User: What is the target, and where does the binder sit?

Target sequence: MGMPARRTQSEAFRVLANNPGVARVAYAQLTQLLENNKFDTRLRELMIMRIGWVTGSAYEWTNHWRVATTAGIPPEDILAVRDWRNSERLTQADKAILAATDECLAGKSISDAAWAEVAKHVTEPAQQVEFIIAMGNWMMFSLLFRNLRIPLAEGVFVWPPDGVASPAAER

Starting minibinder, 79 residues: MKKKKMTEEERKDFEEVKEELFDIFEEAVKKNTSKEDIKDLAEMLNLALTNSFSEDLGYEEKKKAILKIIKEVKEKYGV

Modelled complex:
Amino acid sequence: MGMPARRTQSEAFRVLANNPGVARVAYAQLTQLLENNKFDTRLRELMIMRIGWVTGSAYEWTNHWRVATTAGIPPEDILAVRDWRNSERLTQADKAILAATDECLAGKSISDAAWAEVAKHVTEPAQQVEFIIAMGNWMMFSLLFRNLRIPLAEGVFVWPPDGVASPAAER
Amino acid sequence: MKKKKMTEEERKDFEEVKEELFDIFEEAVKKNTSKEDIKDLAEMLNLALTNSFSEDLGYEEKKKAILKIIKEVKEKYGV
């Protein structure tokens, strides 16, 4: 058998593994978006953190805090996604991505104005496709994590860095 | 993520290993329908996927771990 999984990613994979066909396609997409990505790693992680915050997914926020810090993103920048409009730390590219992400989270297509700002920083069609697919991917994973109540690993500090849960978080 | 970078050749080889992993698991699940067997297969696949995304393992360690799991599934489930 093997040792129990220790990482939050392994709990999500444990659930996915009950359906190998779904696991295969989910894993292939994750590999493209995380390891072979054309869409910038910083922008992707800030987007994921915003999705986790707005949708109230403790699993997504907590797991991607680790991924983002491991990728070298300053903790202060990651935390800024909670109130990104008022941040002096986040770049114009960061804010363009987060603004477009918020429009999609509200159930809308990205407005022409928001898209124009995104296109200044995400200039190639391959990057733009990945940006949209990544957004949908982590909105989908937030649904999975929240609806199947996938637990975080024992002992993990939830809602890093300060333990403050998103207002959207379910009890 | 970054960390233990694979060369382009290693990345292509690792993709082939992952394809074999999924081929074997899909065949094993199709062939073995008991709830106990499916749960066991799911745990083995979970271990393989966890190793694939490990930040602590390089290419050779990941490949070795996955090939071991492939071999175990083939032997245990006749695929």

Expert: The target is a carboxymuconolactone decarboxylase family protein from Alphaproteobacteria. Its site combines a loop, R6 to S10, with a helical surface where F13, A17, P20 and Y27 lie among arginines such as R14 and R24. All structures and binding effects here are computed, not measured.

User: Explain briefly how R11Q changes binding.

Expert: It leaves predicted binding about as is. In binder helix 1, arginine only grazes target N36, whereas glutamine hydrogen-bonds to it, with no evident benefit. The starting design remains the current lead.

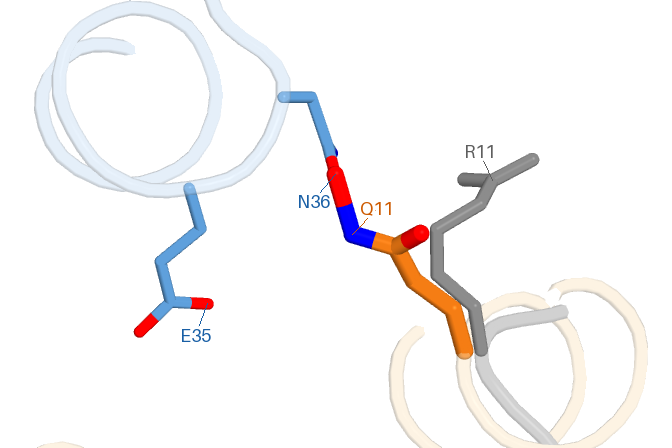
R11Q near target E35 and N36, with the old side chain gray, the new one orange and target residues blue. Only one of the repeated predictions is pictured each time, with dashes for its possible hydrogen bonds; the discussion ignores those that don't recur across predictions.

User: Is the candidate with E26I, L45F and T50I predicted to bind better?

Expert: No, worse, so the swaps are dropped. Originally, E26 in binder helix 1 forms a salt bridge with target R24, while in helix 2, L45 rests against target A17 and P20, and T50 against S10. The candidate cannot be placed reliably, so its contacts cannot explain the loss.

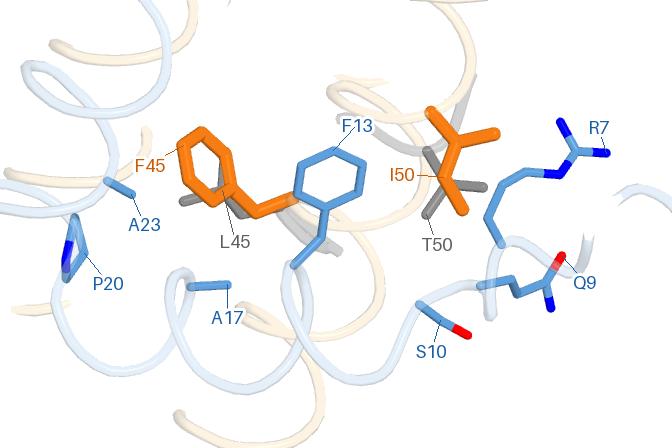
T50I and L45F, with target Q9, S10, F13, A17 and P20.

User: How does T50S alone compare with the current lead?

Expert: It matches it closely in predicted affinity and is not kept. Lacking threonine's methyl group, serine only skims target T8, Q9 and S10, while binder N46 gains contact with Q9.

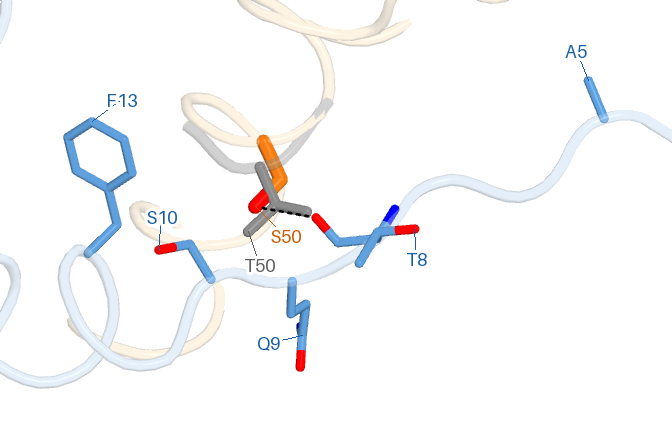
T50S beside target T8, Q9 and S10.

User: What consequence do K39D, N46G and L47E have together?

Expert: Predicted binding becomes far stronger, making this the current lead. All three lie in binder helix 2. Neither K39 nor L47 has a steady partner, but E47 forms a salt bridge with target R7, and D39 brushes target R14. Glycine gives up N46's packing against target F13 and R14 and its hydrogen bond to the R14 backbone. Meanwhile, binder T50 gains a hydrogen bond to the backbone of target S10, and binder F53 reaches target T31. The acids plausibly suit the arginines, and glycine may allow a closer fit, but no single swap can be credited.

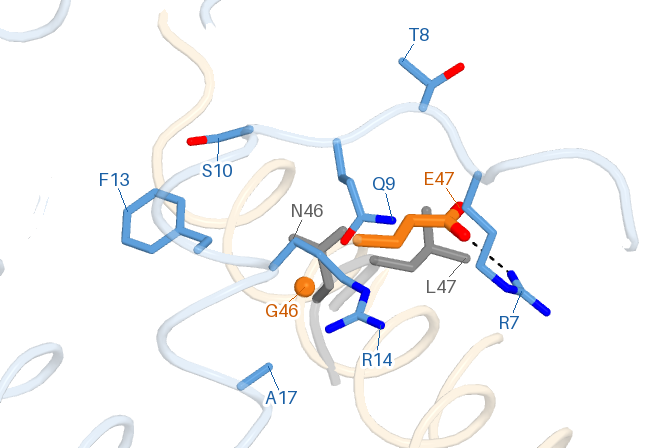
N46G and L47E, with target R7, Q9, F13 and R14.

User: What does E43D do?

Expert: It boosts modelled binding and joins the current lead. In helix 2, glutamate bridges target R6 and R14. Aspartate keeps R14 and trades R6 for a hydrogen bond to target Q9, while binder D39 now also pairs with R14. The shorter acid may fit this particular arrangement better.

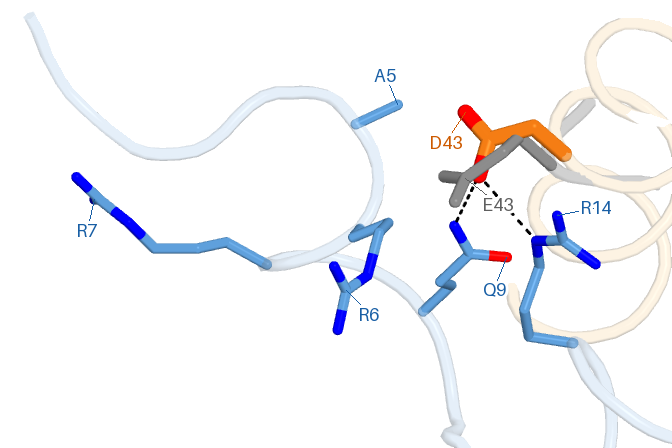
E43D among target R6, R7, Q9 and R14.

User: Do E19L, E26R and A42L make a better binder?

Expert: No, it is predicted worse, and the lead stands. Binder E19 and E26 both form salt bridges with target R24, and neither replacement finds a steady partner. In helix 2, A42 nestles against target A17 and N18, which the bulkier leucine touches only lightly. Binder D43 also loses its bond to target Q9. Lost charge pairing is a likely cause, though the swaps are not separated.

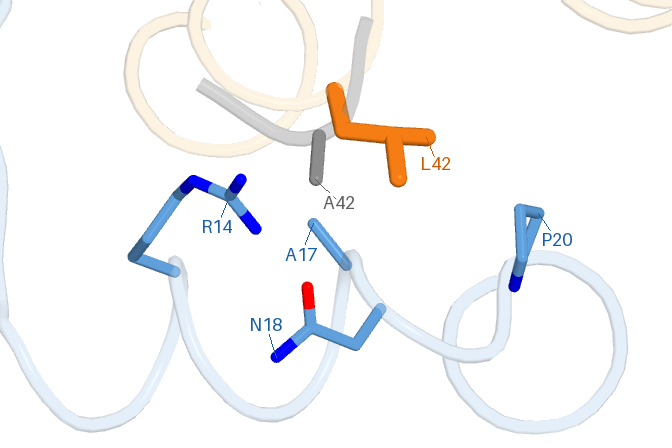
A42L beside target R14, A17, N18 and P20.

User: How does S52A measure up against the current lead?

Expert: Its computed affinity is about equal, so serine stays. This helix 2 serine touches and hydrogen-bonds to target Y27. Alanine keeps the contact and bonds through its backbone, which may make the hydroxyl dispensable.

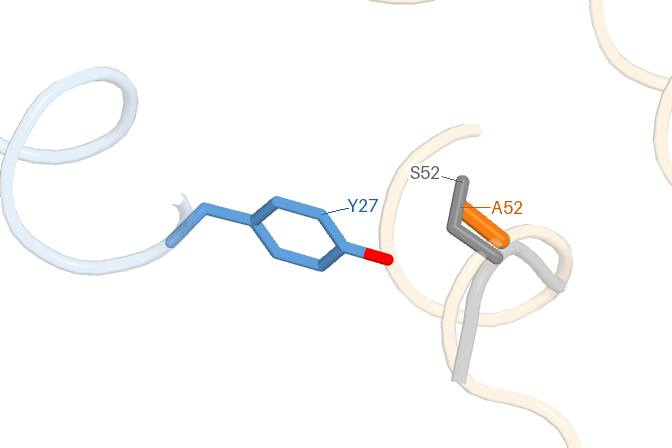
S52A next to target Y27.

User: What effect does K18M have on binding?

Expert: Binding is predicted to become much stronger, and the swap enters the current lead. Both side chains lie against target Y27 from helix 1, but uncharged methionine probably suits the aromatic ring better. The surroundings also shift: binder E15 takes over from S52 in touching and hydrogen-bonding to Y27, and binder R11 gains a salt bridge with target E35.

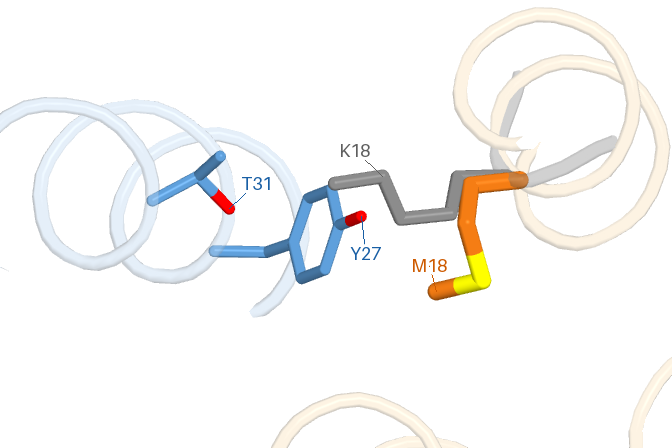
K18M with target Y27 and T31.

User: Explain how S52A changes binding with M18 in place.

Expert: It leaves expected binding essentially as is, and is not adopted. Here serine and alanine alike only graze target Y27, so there seems little to lose.

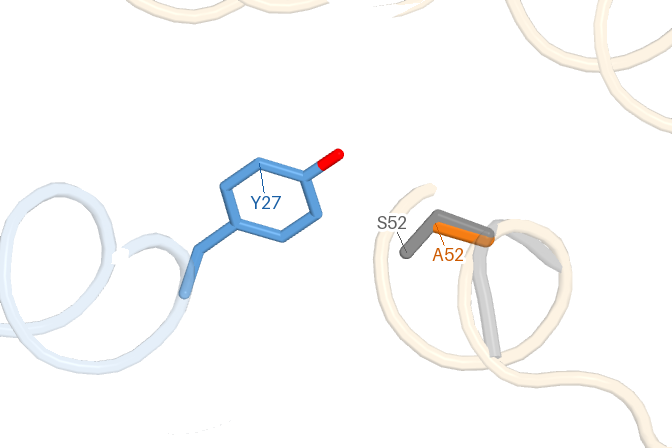
S52A beside target Y27.

User: Is the reversal D43E predicted to bind better?

Expert: No, comparably, so aspartate stays. In the current lead, either acid bridges target R6 and R14 and hydrogen-bonds to Q9 and the R7 backbone. Aspartate's earlier advantage therefore seems to depend on its surroundings.

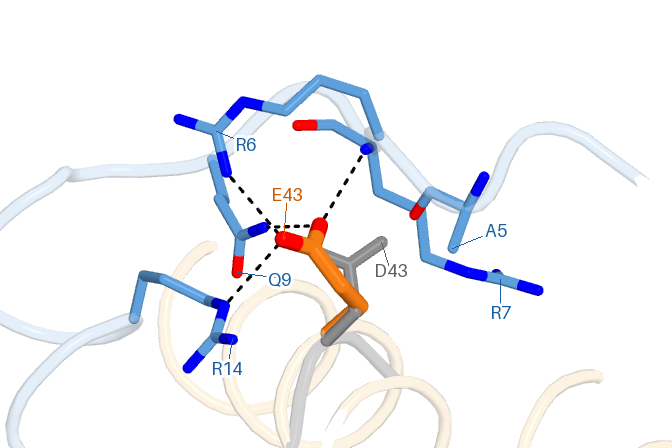
D43E among target R6, R7, Q9 and R14.

User: How does T50S compare with the lead at this point?

Expert: The two are closely matched in modelled affinity, and threonine stays. Both residues touch target Q9 and hydrogen-bond to the S10 backbone, suggesting that the methyl group adds little.

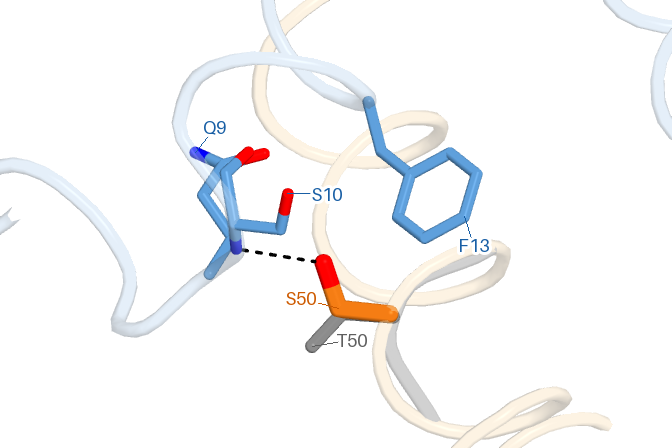
T50S with target Q9, S10 and F13.

User: What consequence does E15D have?

Expert: Virtually none for predicted binding, so glutamate remains. The shorter acid in helix 1 stops packing against target Y27 but keeps the hydrogen bond. Binder R11 also bonds to Y27, perhaps compensating.

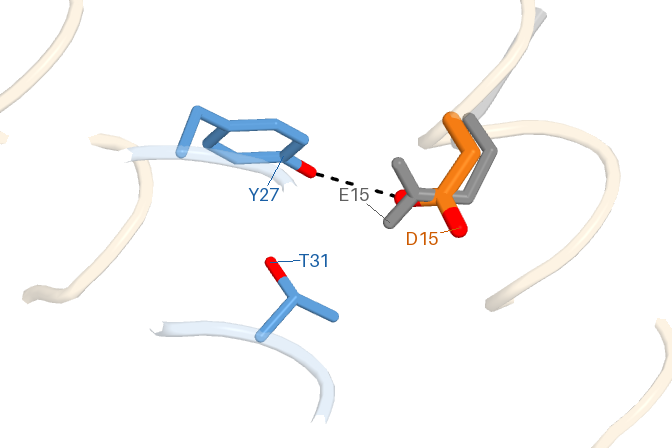
E15D near target Y27 and T31.

User: Briefly, how does M44L alter binding?

Expert: Computed binding hardly moves, and the swap is set aside. Methionine in helix 2 leans on target R7, whereas leucine has no lasting contact. Binder D43 also loses its contacts with target R7 and Q9, so these appear individually modest.

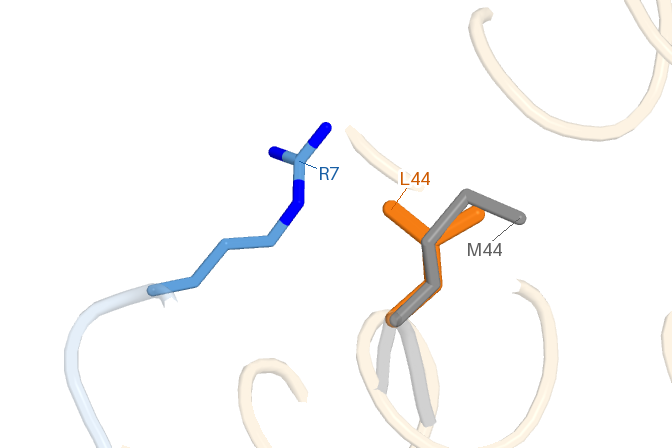
M44L beside target R7.

User: Is the S52E candidate predicted to be the better binder?

Expert: No, far worse, so the lead is unchanged. Glutamate presses against target Y27, which serine only skims, and brings its negative charge close to target E35. Binder E15 loses its hold on Y27. Since alanine is tolerated here, repulsion and crowding are likelier causes than the missing hydroxyl.

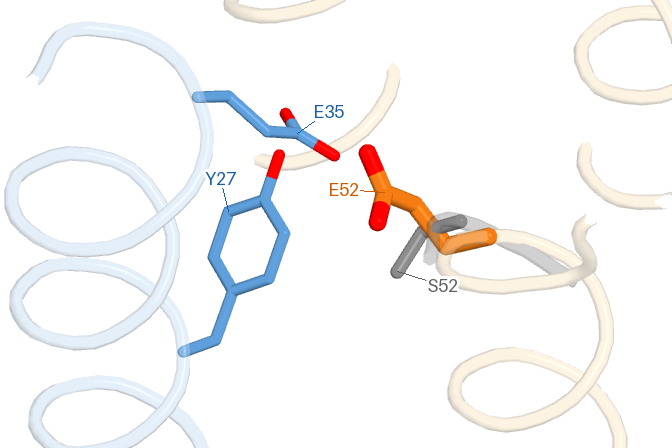
S52E with target Y27 and E35.

User: How does M1G compare with the current lead?

Expert: It is about level in predicted affinity and is not carried forward. Neither residue at the binder's N-terminus makes steady contact with the target.

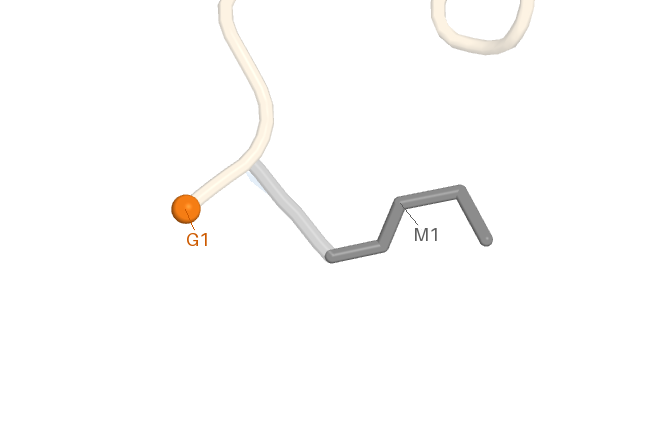
M1G, with the old binder laid onto the new pose and no target residue close enough to draw.

User: Which design is best overall?

Expert: The one carrying K18M, K39D, E43D, N46G and L47E. It is predicted to bind far better than the start, with a confidently modelled interface.

Final sequence: MKKKKMTEEERKDFEEVMEELFDIFEEAVKKNTSKEDIDDLADMLGEALTNSFSEDLGYEEKKKAILKIIKEVKEKYGV

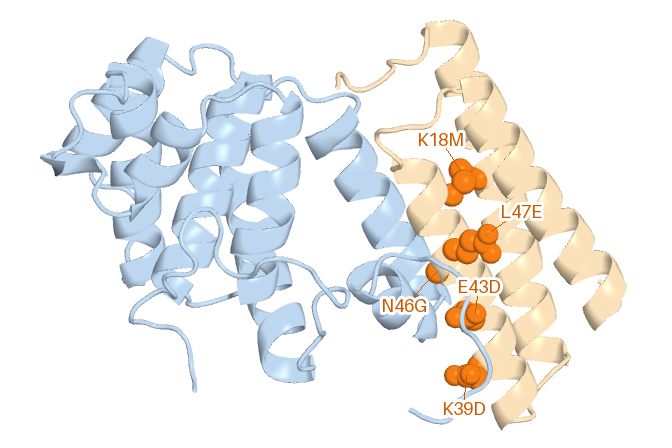
The whole final complex, target pale blue and binder pale orange, with side chains that differ from the start as orange spheres.

User: What does this target want from a binder?

Expert: The predictions favor acids facing its arginines: binder D39 and D43 at target R14, D43 also at R6, E47 and E72 at R7, E55 at R66, and E19, D23 and E26 at R24. In the final setting, either acid serves at binder positions 15 and 43.

They also favor a nonpolar centre, with binder M18, F22, L49 and F53 around target Y27, and A42 and L45 against target A17. Binder position 50 accepts threonine or serine, and 52 serine or alanine. Glycine at 46 is supported only together with the acids at 39 and 47.

Above all, they argue against glutamate at binder position 52, near target E35. They also disfavor combinations that remove acids facing target R24 while adding bulk at binder position 42, or at 45 and 50.